A nanobody against prefoldin subunit beta

The binder covered a patch of prefoldin subunit beta, from the TACK group of archaea, where two helices lie beside a pair of short strands. The surface mixes charged, aliphatic and aromatic side chains. All structures and outcomes here were computed, and no binding was measured in an experiment.

Target sequence: MSYVEAKYRELLEEIESTRLRIAEFTAELQGIEEALSRLENLPDDAVLYERAGHIYVRRTKEETLIDLKARRNMLSSLIEELKKKENRARTELKQLVESVKAGEAGA

Starting nanobody: EVQLAESGGGLVEPGGSLRLSCAASGRISSDILLGWGRQAPGKQRELVATINSKGTTIYVDSVKGRFTISRDNAKNTVYLQMNSLKPEDTAVYYCNALQRILGFYFPVSWGQGTQVTVSS

In silico complex, binder last:
């Protein structure tokens, strides 16, 4: 009884925390897509700025494109892995509920 | 779209002061920073100062302590008070608008510029 209740709660918390992480990374990915769209509209010799503590660091369009595309690819992969993790947790939760129902019926 | 119009440039002696104004119009969302940049003869355009929608200011080291950026949100106007001017401050000064996305500051608009000349 307390094991099943504890496991049920653990799975719900895992699902919720994973959903929040997905939402966070999805919002960052949307920001990257907006940044890439902005960058495409700039001249090839455009200069951008990145804040590094107390200073602005000058960046080229090309450097920024490379960095943003790499971050996009990494975030896309992380989101896909988190979706798989969420699905596994949801499947395990369903199996836990079904096993409790089967034990009750058999008992 | 942000539209920017600068004024207030001129000729001043070393140690003097000038106040630049920039009227901003159009949509100014919370992720838009207003600021000033400058381009000295033969040099690349450089950022001078920025101010965000909450009033947070950042300066380049060469002007910190001498220049003050401020904004009047009711008028959508940004000011640059330049004190203790030096000949190396001679440049065309541009009002600019930058959009902040993930720690990058993307120029979305520049004004036409106003000349500041510091000479005896």
């Amino acid at each position: 009884m307390s094991y099943v209740e504890a496991k049920y709660r653990e799975l719900l918390e895992e699902i919720e925390s994973t959903r929040l992480r997905i939402a966070e990374f999805t919002a960052e990915l949307q920001g990257i897509e907006e940044a890439l769209s902005r960058l495409e509209n700039l001249p090839d010799d455009a200069v951008l700025y990145e804040r590094a503590g107390h200073i602005y660091v000058r960046r080229t369009k090309e450097e920024t494109l490379i960095d943003l595309k790499a971050r996009r690819n990494m975030l896309s992969s992380l989101i896909e892995e988190l979706k798989k993790k969420e699905n596994r947790a949801r499947t395990e939760l369903k199996q836990l509920v079904e096993s409790v129902k089967a034990g009750e019926a058999g008992a | 779209e942000v539209q920017l119009a600068e004024s207030g440039g001129g000729l001043v002696e070393p140690g003097g002061s000038l106040r630049l104004s920039c009227a901003a119009s159009g949509r100014i969302s919370s992720d838009i920073l207003l600021g000033w940049g400058r381009q000295a003869p033969g040099k690349q355009r450089e950022l001078v100062a920025t101010i965000n929608s909450k009033g947070t200011t950042i300066y380049v080291d060469s002007v910190k302590g001498r220049f003050t950026i401020s904004r009047d949100n009711a008028k959508n106007t940004v000011y640059l008070q330049m004190n203790s001017l030096k000949p190396e401050d001679t440049a065309v000064y541009y009002c600019n608008a930058l959009q902040r996305i993930l720690g990058f500051y993307f120029p979305v608009s520049w004004g036409q510029g106003t000349q500041v000349t510091v000479s005896s």

Residues are numbered sequentially along each chain, not by an antibody scheme. Mutations are always in the binder, and each design was made from and compared with the template, the best design up to that point.

The first design was Q99->Y + I101->D + F106->Q + P107->L, all in CDR3. Q99 had hydrogen-bonded to target R38, I101 lay against target E34 and A35, F106 against target A35, R38, L39 and L48, and P107 grazed target V47. The combination was expected to hurt binding, and no reliable pose emerged. Losing two hydrophobic side chains may have mattered, though no mutation was isolated.

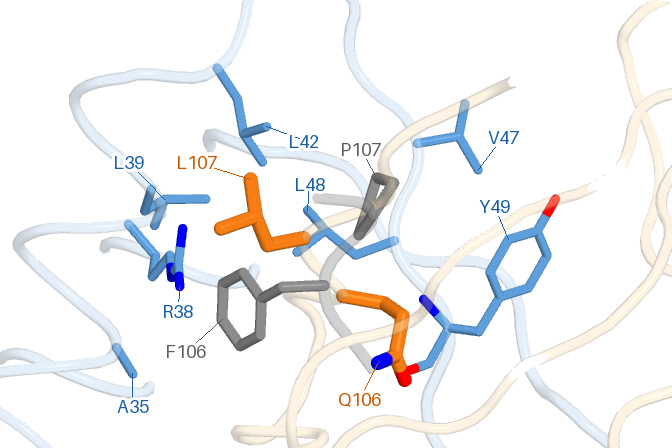
F106->Q + P107->L overlaid near target A35, R38, L39 and V47, with old side chains gray, new ones orange and target residues blue. Only one of the repeated predictions is pictured each time, with dashes for its possible hydrogen bonds; the text counts only contacts that most of the models share.

Next came T56->G + Q99->H + I101->L + F104->L. T56, in CDR2, had no lasting contact; Q99 and I101 met the helix carrying target R38, and F104 rested on target E50, T64 and L68. Predicted binding was essentially unchanged. H99 still bonded to target R38, L101 kept the same neighbors, and L104 lost only target T64. These replacements apparently preserved enough of the original chemistry.

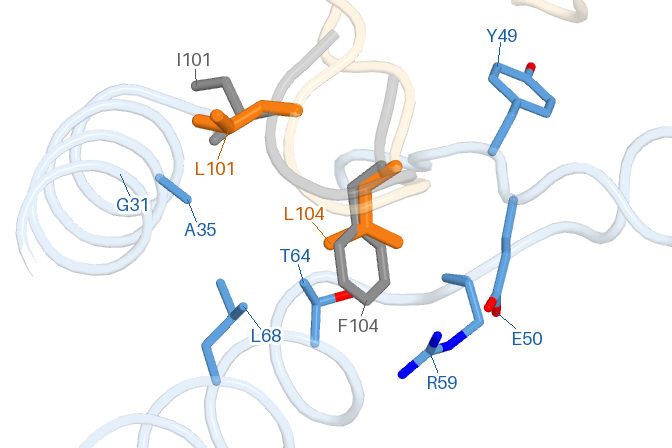
F104->L + I101->L near target A35, E50, T64 and L68.

F104->P, on its own, replaced the ring lying on target E50, T64 and L68. It was expected to hurt badly, and the binder could not be placed with confidence. Since leucine had been tolerated, the likely problem was proline's short reach or its constraint on the backbone.

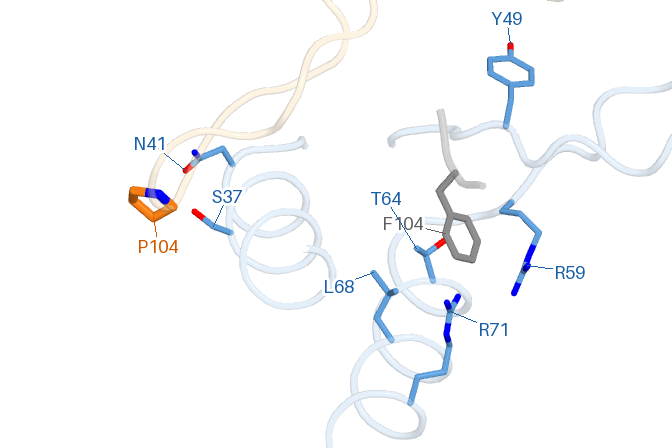
F104->P in an overlay with target Y49, T64 and L68.

I101->Y changed the residue resting on target E34 and A35. The prediction was that it would hurt, with no dependable pose. Isoleucine and leucine had both fitted, so a long, rigid ring may be too much against this helix.

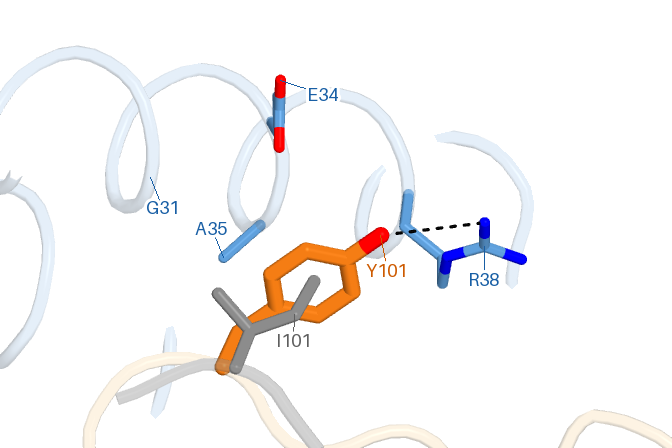
I101->Y beside target G31, E34, A35 and R38.

L102->N altered a side chain touching target G31 and I32. It was expected neither to help nor to hurt. Asparagine kept only the contact with target I32, suggesting that leucine had contributed little.

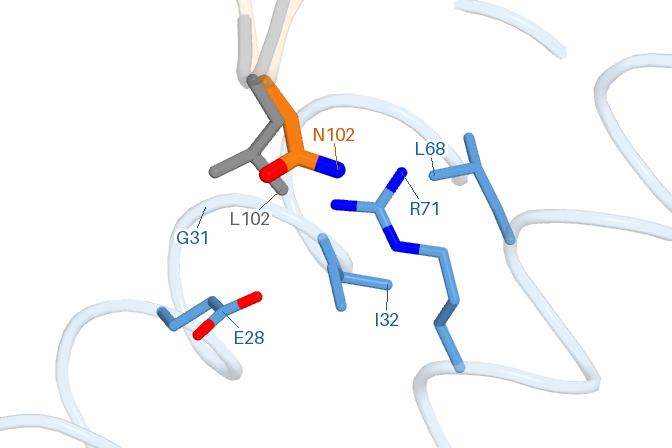
L102->N near target E28, G31 and I32.

In I58->R + I101->L + F104->L + Y105->R, the two leucines returned with two arginines. I101 and F104 had their original helix and strand contacts. I58, in CDR2, lay on target R51 and Y56, while Y105 touched those and target Y49, to which it also bonded backbone to backbone. This set was expected to hurt and gave no trustworthy pose. The leucines had been tolerated before, so suspicion fell on placing positive charges beside target R51.

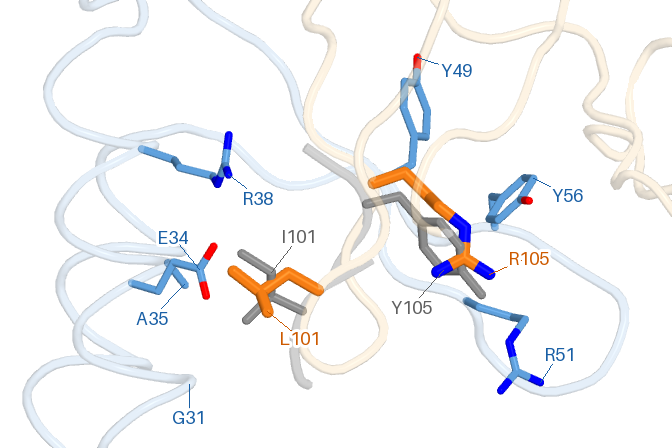
Y105->R + I101->L with target A35, Y49, R51 and Y56.

L98->Q changed a CDR3 residue that only brushed target Y49. It made no appreciable difference to the prediction. Glutamine stayed equally peripheral, which probably explains the tolerance, and binder P107 picked up target L42.

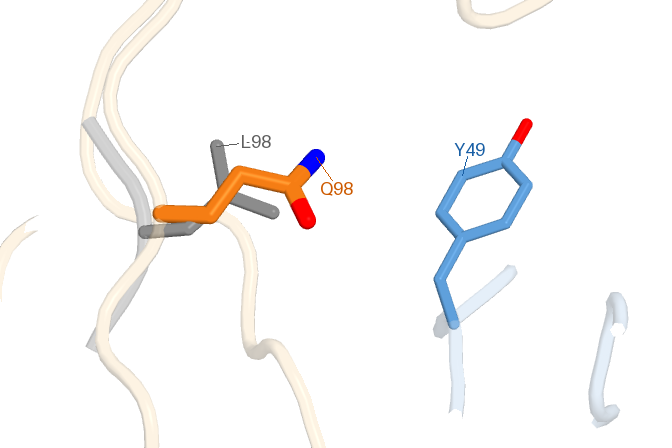
L98->Q beside target Y49.

L102->Y revisited the leucine on target G31 and I32. This was expected to help, and it became the template. Tyrosine kept both contacts, extended to target L68 and E28, and hydrogen-bonded to E28. Its length probably let it span the two helices and deliver a hydroxyl to the carboxylate.

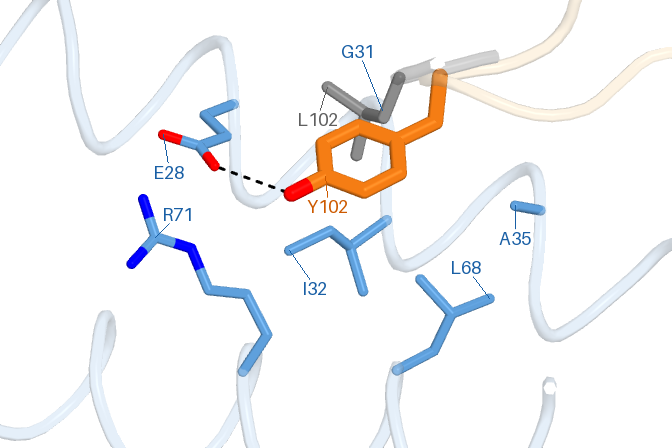
L102->Y among target E28, G31, I32 and L68.

F104->Y added a hydroxyl to the ring on target E50, T64 and L68. It too was expected to help and was carried forward. Y104 and binder P107 both gained packing against target L48, while framework L47 lost a backbone bond to target Y49 and binder I58 lost touch with target I55. No new hydrogen bond appeared, so the benefit may have come from how the loop settled.

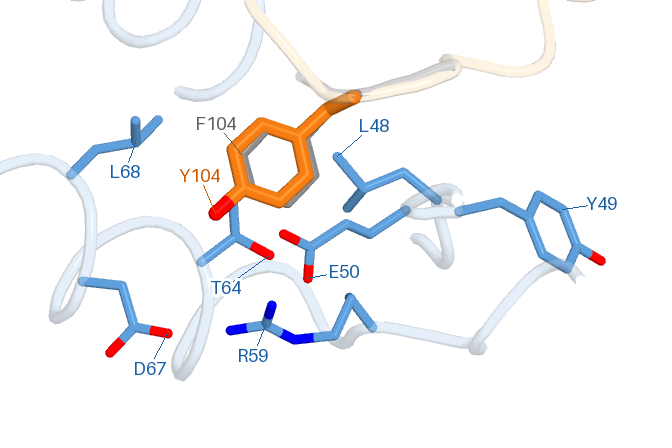
F104->Y with target L48, E50, T64 and L68.

Y102->F removed the hydroxyl bonded to target E28. The change was expected to hurt. Phenylalanine kept the ring's packing and added target R71, but the bond was gone. The contacts gained and lost with F104->Y also reverted. The hydroxyl seems to have mattered beyond the ring alone.

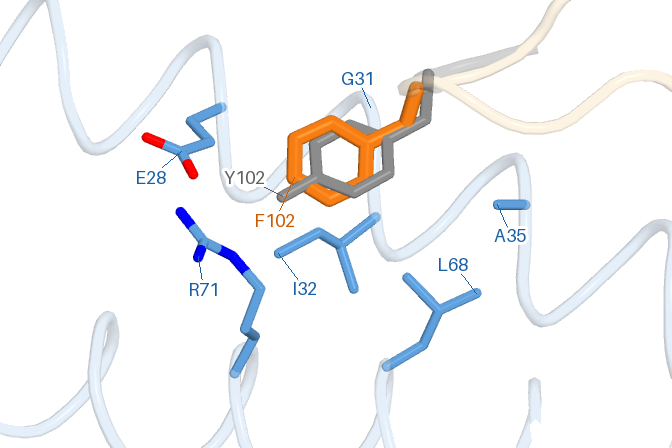
Y102->F near target E28, I32, L68 and R71.

Y102->T put a short polar residue in place of the same ring spanning target E28, I32 and L68. Again the mutation was expected to hurt. Threonine touched target G31 and I32 and bonded to target R71, and binder Y104 bonded to target D67, but packing on target E28, L48 and L68 was lost. The new bonds apparently could not replace tyrosine's reach.

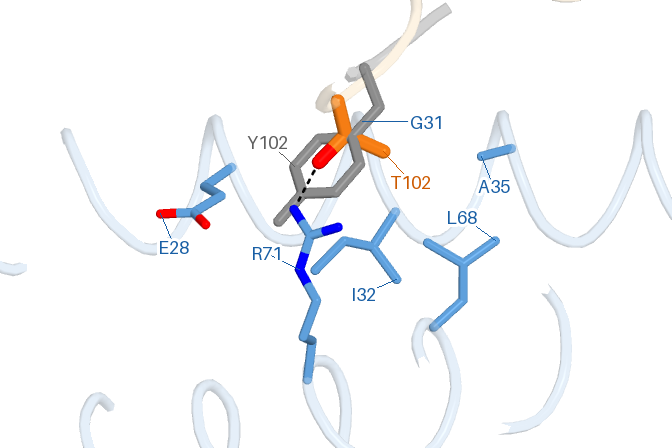
Y102->T near target E28, G31, I32 and R71.

G103->D + Y104->P + Y105->D + F106->L rewrote the middle of CDR3. G103 had skimmed the target strand from Y49 to R51, Y104 and Y105 packed around it, and F106 lay among target A35, R38, L39, L42 and L48. The design was expected to hurt severely, and no credible pose remained. Proline at 104 had been damaging alone, so the other mutations could not be judged.

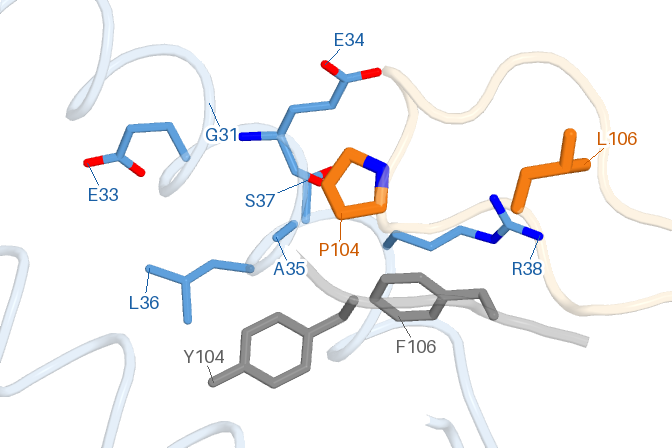
Y104->P + F106->L in an overlay with target E34, A35 and R38.

I58->L + G103->N changed the isoleucine on target R51 and Y56 and the glycine skimming the strand. The pair was expected to help, giving a new template. L58 additionally reached target H54 and I55, while N103 remained marginal. Broader CDR2 packing is a plausible reason, although neither mutation was tested alone.

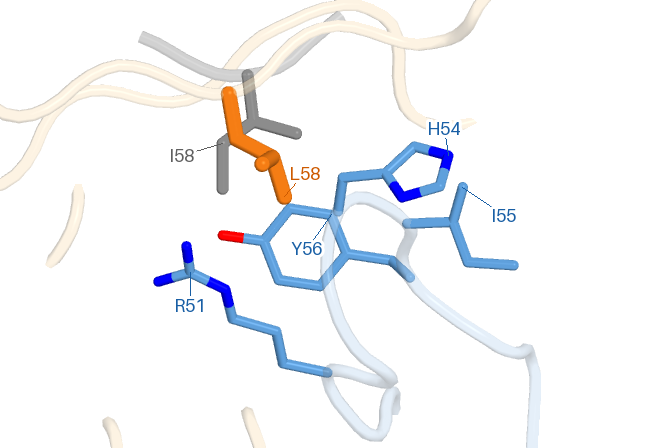
I58->L against target R51, H54, I55 and Y56.

F106->D replaced the ring set among target R38, L39, L42 and L48. This was expected to hurt. Aspartate touched only target L42, and the binder's Q99, I101 and Y102 lost contacts with target R38, E34 and G31, respectively, though I101 gained target L39. A small charged group probably could neither fill this leucine-lined site nor steady the loop.

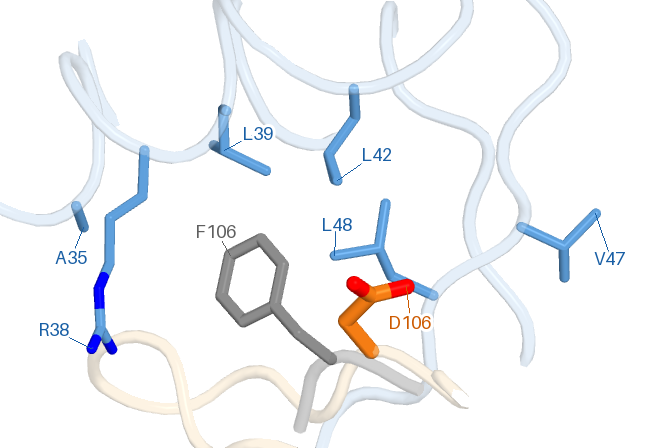
F106->D among target R38, L39, L42 and L48.

Y105->R + P107->L came next. Y105 had paired with the backbone of target Y49 and packed on target Y49 and Y56, and P107 lay on target L48 and Y49. Together they were expected to hurt greatly. The binder shifted, leaving R105 grazing target E28, L107 without a stable partner, and binder T50 detached from target Y56. Either mutation could have disrupted the strand pairing.

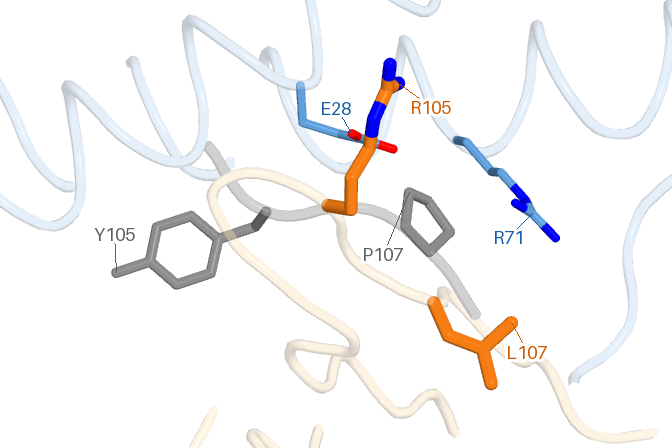
Y105->R + P107->L in an overlay with target E28 and R71.

L33->D + Y59->R + Q99->E + Y105->G spanned all three CDRs. L33 had brushed target Y56, Y59 brushed target H54, Q99 bonded to target R38, and Y105 lay on target Y49 and Y56. The combination was expected to help and took over as the template. D33 hydrogen-bonded to target Y56 as binder T50 lost that bond, E99 formed a salt bridge with target R38, and R59 stayed peripheral. G105 retained the backbone bond to target Y49. Binder L98 now packed on target Y56, and N103 bonded to the backbone of target R51. Charge pairing and a closer fit to the strand may both have contributed, but the credit cannot be divided.

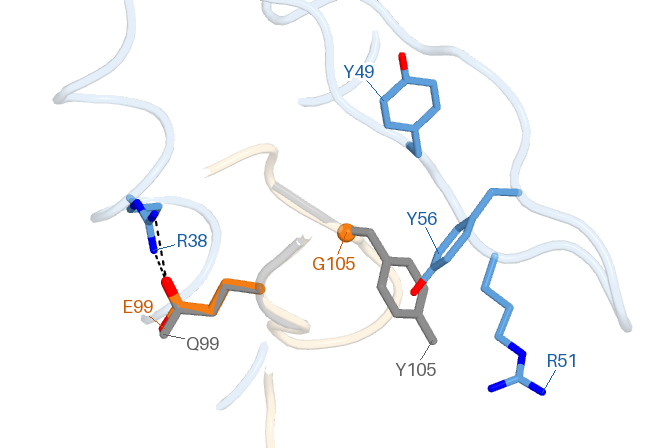
Y105->G + Q99->E with target R38, Y49, R51 and Y56.

I101->L + N103->F + Y104->F + G105->Q followed. I101 had touched target E34, A35 and R38, Y104 touched target L48, E50, T64 and L68, and N103 and G105 bonded to the strand's backbone. The set was expected to hurt heavily, and its pose was unresolved. L101 and F104 had both supported a pose earlier, so crowding at 103 and 105 seemed the likelier cause.

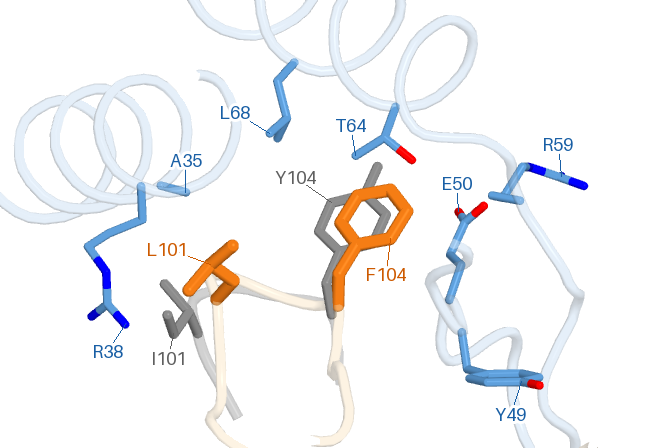
Y104->F + I101->L near target A35, E50, T64 and L68.

G105->M added a side chain to the residue paired with target Y49. It was expected to hurt a great deal. The backbone bond survived and binder N103 gained a bond to target E50, but methionine lay on target Y56 and binder L98 lost that contact. Earlier templates had accommodated tyrosine here, so the apparent need for glycine may be specific to this rearranged interface.

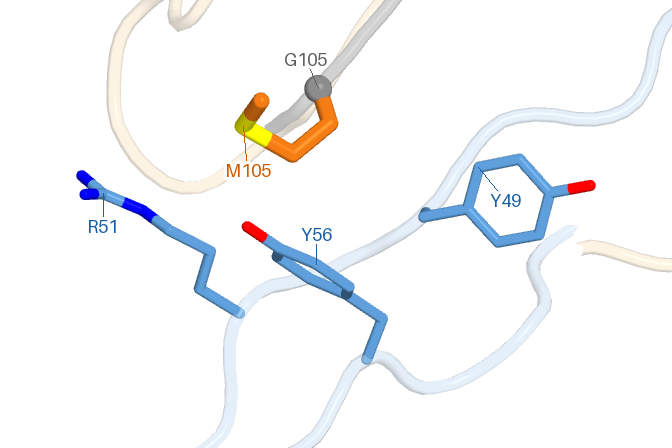
G105->M beside target Y49, R51 and Y56.

D33->R + Y104->R + F106->H + P107->A changed the aspartate bonded to target Y56 and three residues packed around target L48. The predicted harm was large. The binder adopted another pose, with H106 against target F25 and E28, R104 hardly engaged, A107 free, and R33 near the like charge of target R21. Losing so much hydrophobic packing at once probably released the original site.

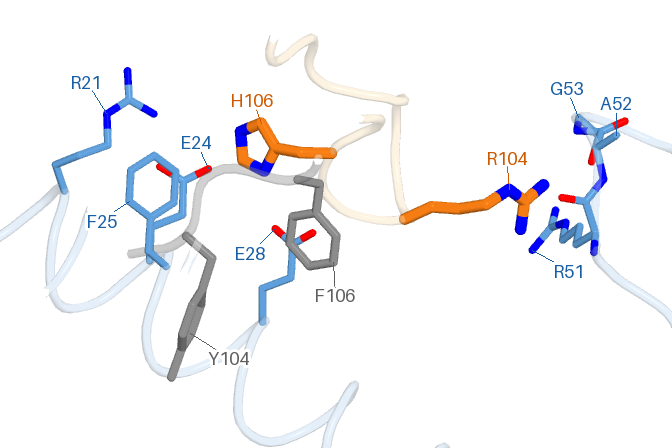
F106->H + Y104->R in an overlay with target R21, F25 and E28.

The best design overall carried L33->D + I58->L + Y59->R + Q99->E + L102->Y + G103->N + F104->Y + Y105->G. It had a confidently modelled interface and was predicted to bind far better than the starting nanobody.

Final sequence: EVQLAESGGGLVEPGGSLRLSCAASGRISSDIDLGWGRQAPGKQRELVATINSKGTTLRVDSVKGRFTISRDNAKNTVYLQMNSLKPEDTAVYYCNALERIYNYGFPVSWGQGTQVTVSS

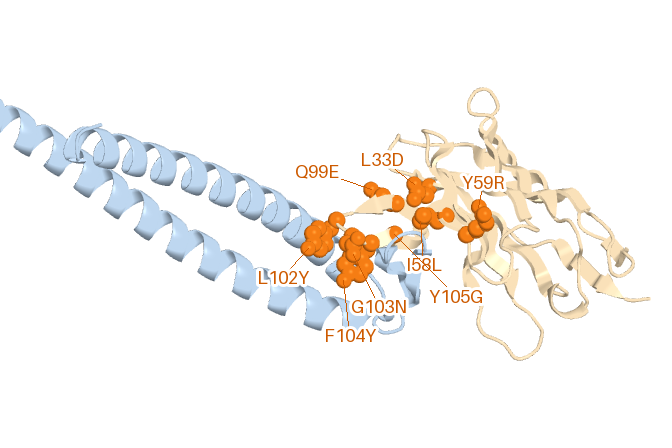
The final complex, with the target pale blue, the binder pale orange and side chains differing from the start as orange spheres.

The predictions favored a CDR3 that fits between the target's helices and strand. Single mutations supported tyrosine at binder 102, reaching target E28, tyrosine at 104, against target L48, T64 and L68, and phenylalanine at 106, among target L39, L42 and L48. Position 101 suited an aliphatic residue over target A35. Backbone pairing between binder 105 and target Y49 ran through every template, with glycine preferred over methionine in the final setting.

With support only from combined mutations, the predictions also favored glutamate at binder 99 facing target R38, aspartate at 33 bonded to target Y56, leucine at 58 over the strands, and asparagine at 103 along target R51. They argued against proline at 104, tyrosine at 101, aspartate at 106 and removing the hydroxyl at 102, and, less certainly, against arginine at 105.